User: The target is an archaeal dinitrogenase iron-molybdenum cofactor biosynthesis domain-containing protein.

Target sequence: MVHVERIEFGEIVIEGRRYAHDVTIHPDGRVTPRSGGHHIRREEVEVVLREGAEVVVVGCGIYGVAKMREEDVEALRSKGAEIHLLKSPDAVEVLKKLSGKRRVGAIIHVTC

Starting binder: DEREEARRLAEEFMTEEDFDEYERAFMQMKRDAKNNGIDETSPEFREKRDKMFYNLALNKKKEKLKKKLQ

Co-folded model of the target and the binder:
Amino acid sequence: MVHVERIEFGEIVIEGRRYAHDVTIHPDGRVTPRSGGHHIRREEVEVVLREGAEVVVVGCGIYGVAKMREEDVEALRSKGAEIHLLKSPDAVEVLKKLSGKRRVGAIIHVTC
Amino acid sequence: DEREEARRLAEEFMTEEDFDEYERAFMQMKRDAKNNGIDETSPEFREKRDKMFYNLALNKKKEKLKKKLQ
């Protein structure tokens, strides 16, 4: 997974590139835009799991307003998925700690 | 605790349009900070950002309560 350098309100910096929008960070290192705002869909997590992510980190925004439905989180966890839902600054710190040690995917909301 | 209260207020009382309003207000605050040489990563700037969010969320609660009394 690529190196996430920092997050500020409205942007995330990954490998020296600035993204002023929400991103999906794939376990192979690709960074793609996501839409959906404050609703993180189960399918977004399923994509990175299918790509071989051992751990999925969900950044729920600077204030934690974005979320997954509780039912979706439970359904994925019941199938063995390891999912961390955190405010996005905390999510970035977790990604920094896991990078290079585990195969990680991430879904990051960069505003509220 | 103030951050958690702000999140709860936002979840209950803010719409997507209100989040857009906050984002616009923050972008203006960021521009003003840049023009005045203020470090956007400083704890002081982040505290001001967070207080602005809290105040907006609280104002939306007040607006909803006012509408109920009408």
């Amino acid at each position: 997974m690529v190196h996430v350098e920092r997050i500020e309100f409205g942007e995330i910096v990954i490998e020296g590139r600035r993204y002023a929008h929400d991103v999906t960070i794939h376990p192979d290192g690709r960074v793609t835009p996501r839409s959906g705002g404050h609703h993180i869909r189960r399918e977004e997590v399923e994509v990175v799991l299918r790509e071989g992510a051992e751990v999925v980190v969900v950044g729920c925004g600077i204030y934690g307003v974005a979320k997954m439905r509780e039912e979706d989180v439970e359904a994925l966890r019941s199938k063995g998925a390891e999912i961390h839902l955190l405010k996005s600054p905390d999510a970035v710190e977790v990604l920094k700690k896991l990078s290079g040690k585990r195969r990680v995917g991430a879904i990051i909301h960069v505003t509220c | 605790d103030e951050r958690e209260e702000a999140r709860r207020l936002a979840e209950e009382f803010m719409t997507e349009e209100d989040f857009d309003e906050y984002e616009r207000a923050f972008m203006q605050m960021k521009r003003d900070a840049k023009n005045n040489g203020i470090d956007e990563t400083s704890p002081e700037f982040r505290e001001k950002r967070d207080k602005m969010f809290y105040n907006l969320a609280l104002n939306k609660k007040k607006e909803k309560l006012k509408k109920k009394l009408q």

Advisor: All structures and binding effects discussed here are predicted by computer rather than measured.

User: What happens to the binder with tryptophan in place of Arg3, alanine in place of Glu16, glutamine in place of Lys30 and serine in place of Glu40?

Advisor: Glu16 hydrogen-bonds to target His38 and Lys30 pairs with target Glu11; the others lack steady contacts. Predicted affinity falls. Both polar links vanish, probably costing more than Trp3 gains by grazing target Lys87.

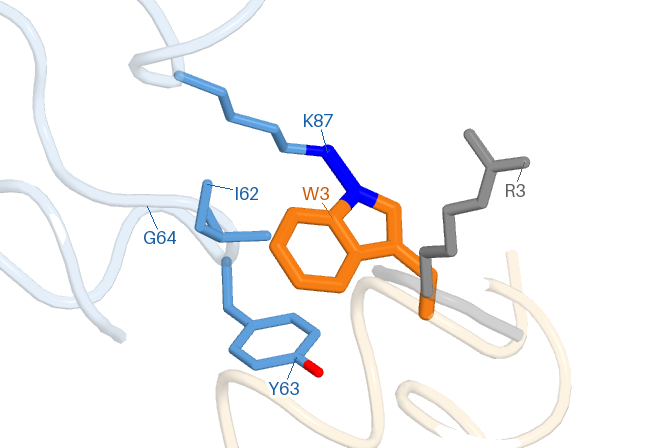
Tryptophan (orange) in place of Arg3 (gray), with target Tyr63 and Lys87 (blue). Dashes in these pictures mark polar contacts in a single prediction; the text counts only contacts that most of the models share.

User: And aspartate in place of Glu4, histidine in place of Phe26 and asparagine in place of Asp50?

Advisor: The originals contact target Lys87, Phe9 and Tyr63, respectively. This design is far inferior by the score. It cannot be placed reliably on the target, so contacts offer no explanation.

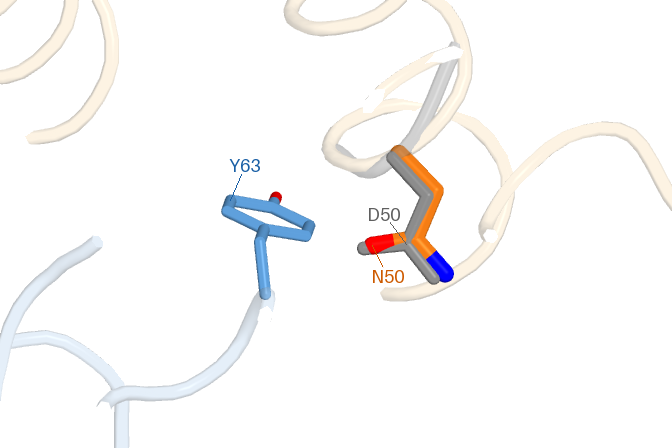
Asparagine in place of Asp50, overlaid on the earlier pose, with target Tyr63.

User: What about phenylalanine in place of Tyr22, aspartate in place of Glu23 and alanine in place of Phe26?

Advisor: All three touch target Phe9; Tyr22 also hydrogen-bonds to target Tyr63, and Glu23 to target Thr111. Predicted affinity rises sharply, making this the template for further mutations. Asp23 adds a hydrogen bond to the target's Cys112 backbone, while binder Met27 and Lys30 reach target Phe9. Smaller side chains may let the helix settle closer, though no single mutation can be credited.

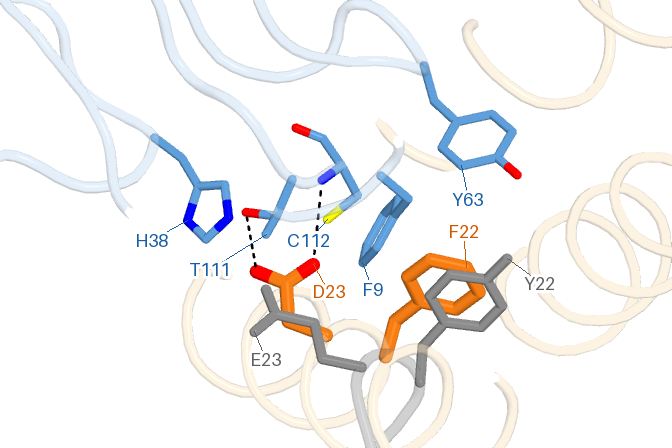
Phenylalanine in place of Tyr22 and aspartate in place of Glu23, with target Phe9, Tyr63, Thr111 and Cys112.

User: Lysine in place of Arg7 and leucine in place of Phe22?

Advisor: Arg7 touches target Gly64, and Phe22 nestles among target Phe9, Tyr63 and Cys112. This is a much poorer predicted binder. Lys7 keeps its contact, but Leu22 loses both aromatic partners, the likelier cause.

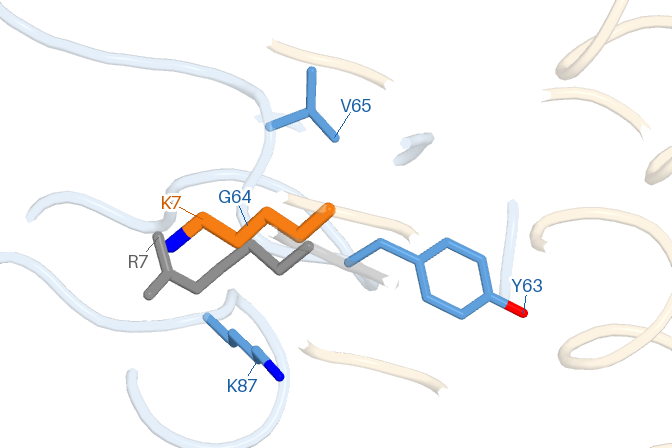
Lysine in place of Arg7, with target Tyr63 and Gly64.

User: Leucine in place of Phe22, threonine in place of Met27 and histidine in place of Glu40?

Advisor: Phe22 and Met27 share target Phe9, while Glu40 has no steady partner. Predicted affinity falls. Leu22 again keeps only target Cys112, and Thr27 just brushes target Phe9, suggesting that the target's rings need fuller cover.

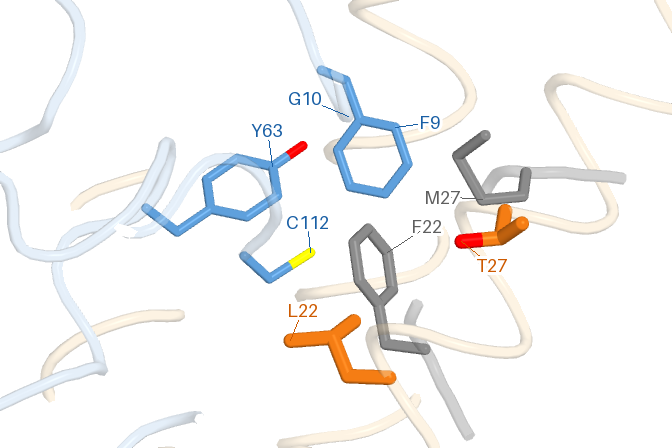
Leucine in place of Phe22 and threonine in place of Met27, with target Phe9, Tyr63 and Cys112.

User: How about methionine in place of Phe19 and leucine in place of Asp23?

Advisor: Phe19 rests against target His38, Val65 and Cys112; Asp23 hydrogen-bonds to target Thr111 and Cys112. Predicted affinity is essentially unchanged, and the template stays. Met19 keeps the same partners, and Leu23's packing against target Phe9 and Thr111 may offset the lost bonds.

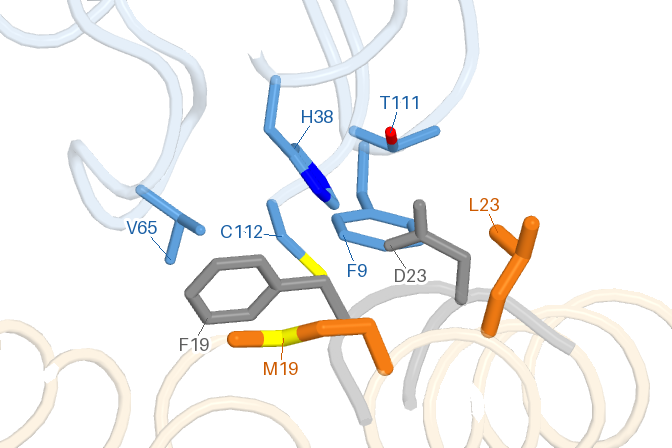
Methionine in place of Phe19 and leucine in place of Asp23, with target Phe9, His38 and Thr111.

User: Valine in place of binder Glu11, glutamate in place of Ala26, alanine in place of Glu40 and tyrosine in place of Arg49?

Advisor: Binder Glu11 touches target Lys67, Ala26 and Arg49 touch target Phe9, and Arg49 hydrogen-bonds to target Tyr63. Predicted affinity falls steeply. The binder docks differently, with Glu26 and Tyr49 bonding to target Thr111, perhaps because they fit the former arrangement badly.

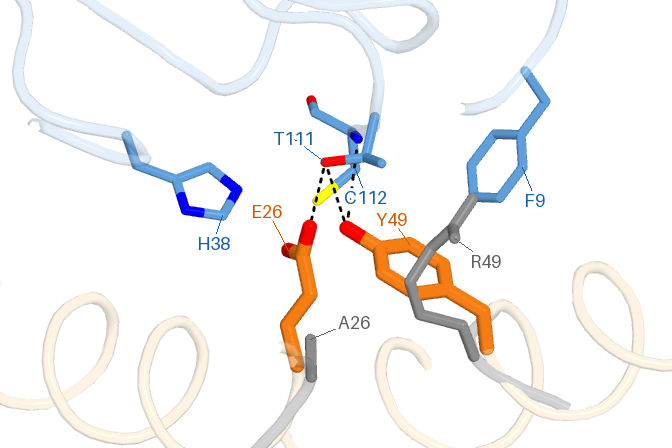
Tyrosine in place of Arg49 and glutamate in place of Ala26, with target Phe9 and Thr111, the old binder overlaid on the new pose.

User: Lysine in place of Arg7, tyrosine in place of Phe22, alanine in place of Asp23 and tyrosine in place of Phe53?

Advisor: Arg7 meets target Gly64, both phenylalanines meet target Tyr63, and Asp23 bonds to target Thr111 and Cys112. By the score, the design is far inferior. Both tyrosines still touch target Tyr63, but binder Asp50 stops packing there. Ala23 may also hurt, offering neither aspartate's hydrogen bonds nor leucine's bulk.

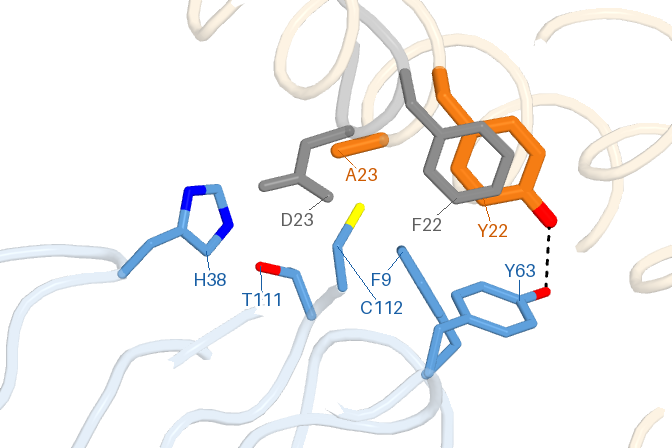
Tyrosine in place of Phe22 and alanine in place of Asp23, with target Phe9, Tyr63 and Thr111.

User: What of tyrosine in place of Arg7 and isoleucine in place of Phe19?

Advisor: Arg7 lies against target Gly64, and Phe19 against target His38, Val65 and Cys112. The result is a poorer predicted binder. Those contacts persist and Tyr7 adds a hydrogen bond to target Lys67, leaving the decline unexplained.

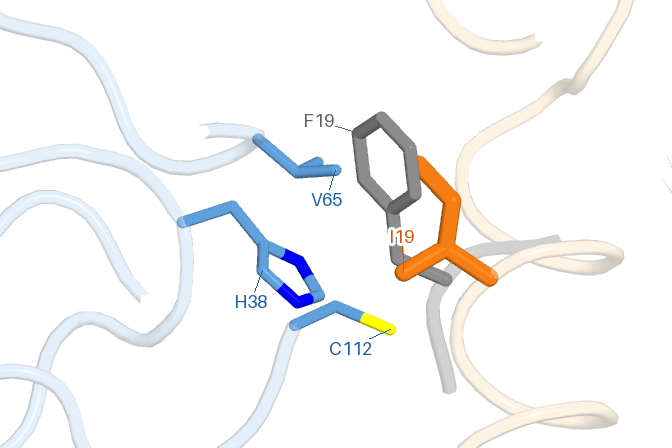
Isoleucine in place of Phe19, with target His38, Val65 and Cys112.

User: Glutamate in place of Arg7 and leucine in place of Met27?

Advisor: The originals touch target Gly64 and Phe9, respectively. Predicted affinity rises, and this becomes the template. Glu7 forms a salt bridge with target Lys87 and touches target Tyr63, binder Arg3 bonds to the target's Ile62 backbone, and Leu27 retains its partner. The new charge pairing plausibly helps.

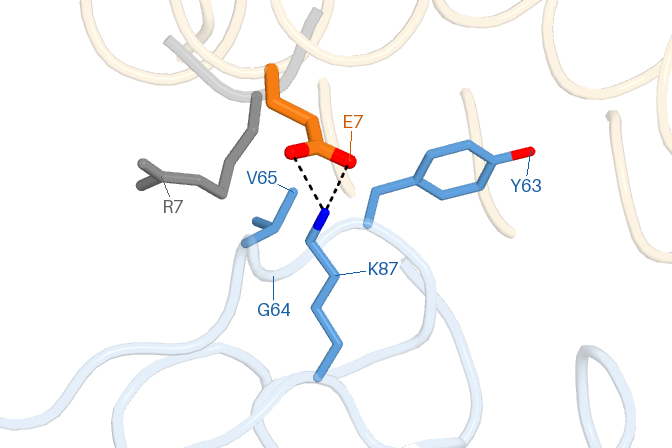
Glutamate in place of Arg7, with target Tyr63 and Lys87.

User: Leucine in place of Glu7, aspartate in place of binder Glu11, leucine in place of Ala26 and asparagine in place of Lys30?

Advisor: Glu7 and Lys30 pair with target Lys87 and Glu11, Ala26 touches target Phe9, and binder Glu11 skims target Lys67. Predicted affinity falls sharply. The binder shifts, both salt bridges break, and Leu26 leaves target Phe9, possibly for lack of room.

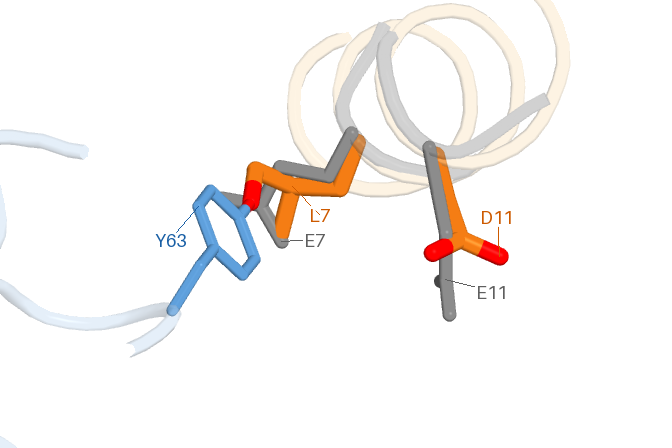
Leucine in place of Glu7 and aspartate in place of binder Glu11, with target Tyr63, the old binder overlaid on the new pose.

User: Histidine in place of Glu7, leucine in place of Arg49 and alanine in place of Asp50?

Advisor: All three contact target Tyr63, the last two through hydrogen bonds. This is a far poorer predicted binder. The pose moves, and although His7 bonds to that tyrosine's backbone, Leu49 and Ala50 touch only target Phe9. The original polar pair probably helps position the binder.

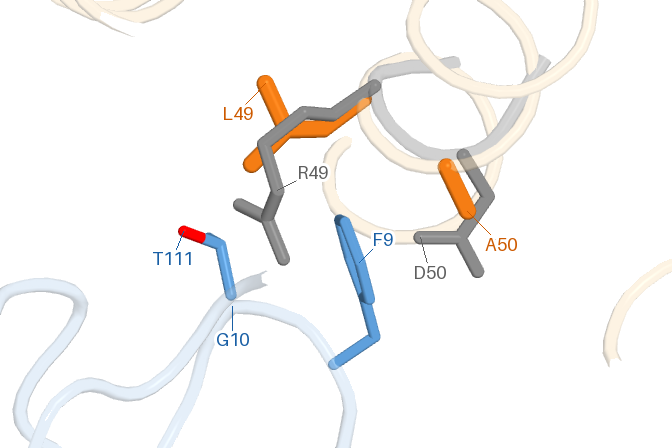
Leucine in place of Arg49 and alanine in place of Asp50, with target Phe9, the old binder overlaid on the new pose.

User: Lysine in place of Phe19, lysine in place of Glu40 and methionine in place of Arg49?

Advisor: Phe19 covers target His38, Val65 and Cys112, Glu40 grazes target Glu8, and Arg49 bonds to target Tyr63. The design is inferior by the score. Lys19 loses target Cys112, and Met49 packs without the hydrogen bond; either could matter.

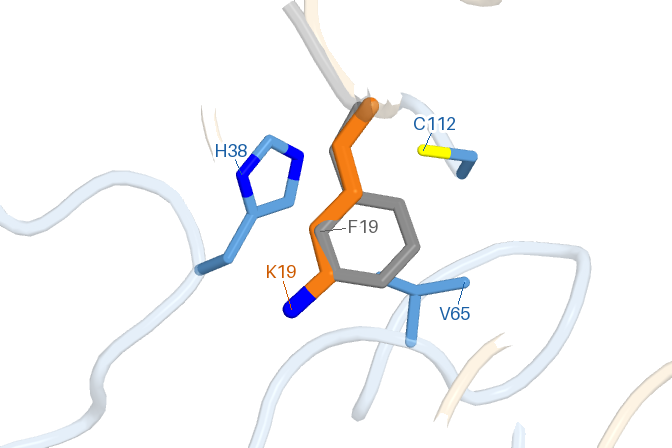
Lysine in place of Phe19, with target His38, Val65 and Cys112.

User: And glutamine in place of Glu16, with valine in place of Asp23?

Advisor: Both originals hydrogen-bond to target His38, and Asp23 also to target Thr111 and Cys112. Predicted affinity holds about level, so the template stays. Gln16 keeps its bond, while Val23 leans on target Phe9 and Thr111, apparently trading hydrogen bonds for packing.

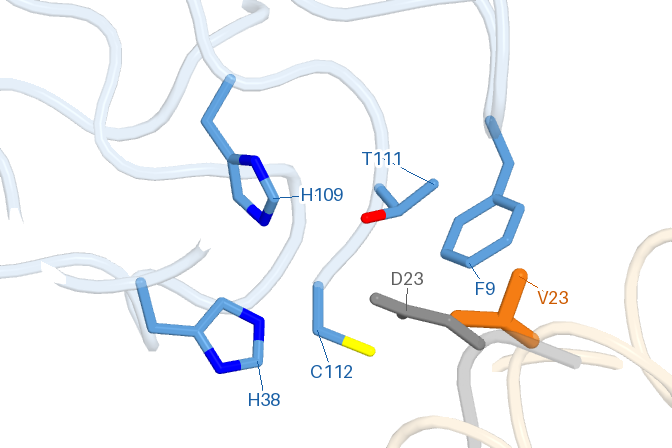
Valine in place of Asp23, with target Phe9, His38 and Thr111.

User: Isoleucine in place of Leu9, leucine in place of binder Glu11, leucine in place of Phe19 and isoleucine in place of Lys30?

Advisor: Leu9 has no steady partner, binder Glu11 skims target Lys67, Phe19 covers its usual trio, and Lys30 bonds to target Glu11 and the Phe9 backbone. This design is superior by the score and becomes the template. Leu11 reaches target Val65, Leu19 keeps all three partners, and Ile30 lies against target Phe9. Added nonpolar contact may outweigh the lost polar links.

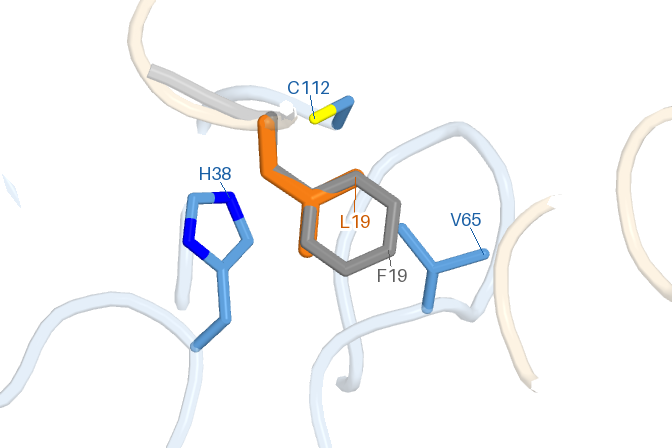
Leucine in place of Phe19, with target His38, Val65 and Cys112.

User: Histidine in place of Leu11 and proline in place of Ala26?

Advisor: The originals touch target Val65 and Phe9, respectively. Predicted affinity falls greatly. Both replacements keep those partners, but binder Phe22 loses target Phe9 and binder Leu19 loses target Cys112. Proline may be distorting their helix.

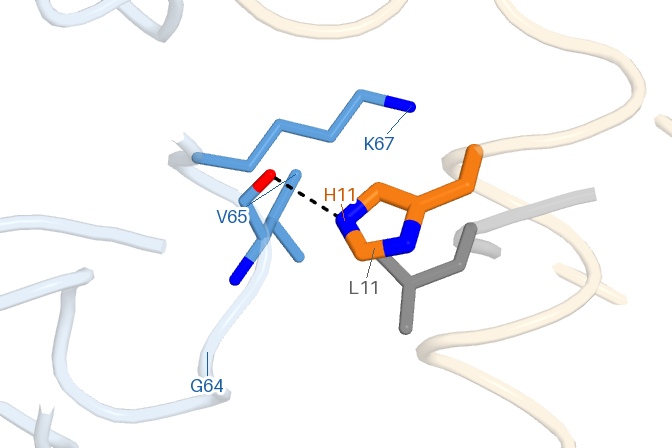
Histidine in place of Leu11, with target Val65 and Lys67.

User: Glutamine in place of Asp18 and leucine in place of Lys48?

Advisor: Neither original steadily touches the target. The design is a poorer predicted binder. The replacements make no steady contact either, so the interface does not explain it.

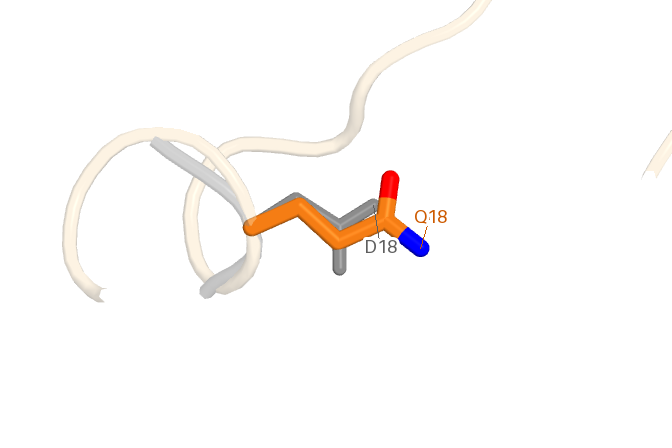
Glutamine in place of Asp18, with no target residue nearby.

User: Which design is best overall, and what does this target want?

Advisor: The last template, a far better predicted binder than the start, is best: DEREEAERIALEFMTEEDLDEFDRAALQMIRDAKNNGIDETSPEFREKRDKMFYNLALNKKKEKLKKKLQ

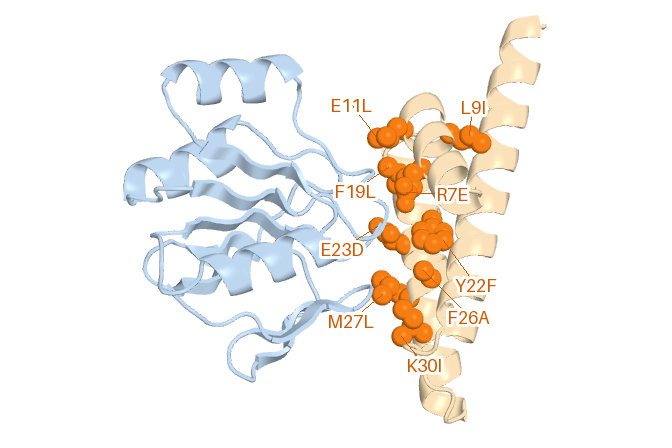
The final complex, with the target pale blue, the binder pale orange and mutated side chains as orange spheres.

The predictions favor nonpolar cover for target Phe9, from the binder's aromatic Phe22, small Ala26, Leu27 and Ile30, and for target Val65, from Leu11 and Leu19. Around these, they favor binder Arg49 and Asp50 hydrogen-bonding to target Tyr63, Glu7 pairing with target Lys87, and a hydrogen-bonding residue at 16 for target His38. Binder position 23 accepts aspartate, leucine or valine.

They disfavor leucine at binder position 22, lysine or isoleucine at 19, larger residues or proline at 26, and loss of the polar pair at 49 and 50. Because the mutations come in groups, each individual preference remains an inference.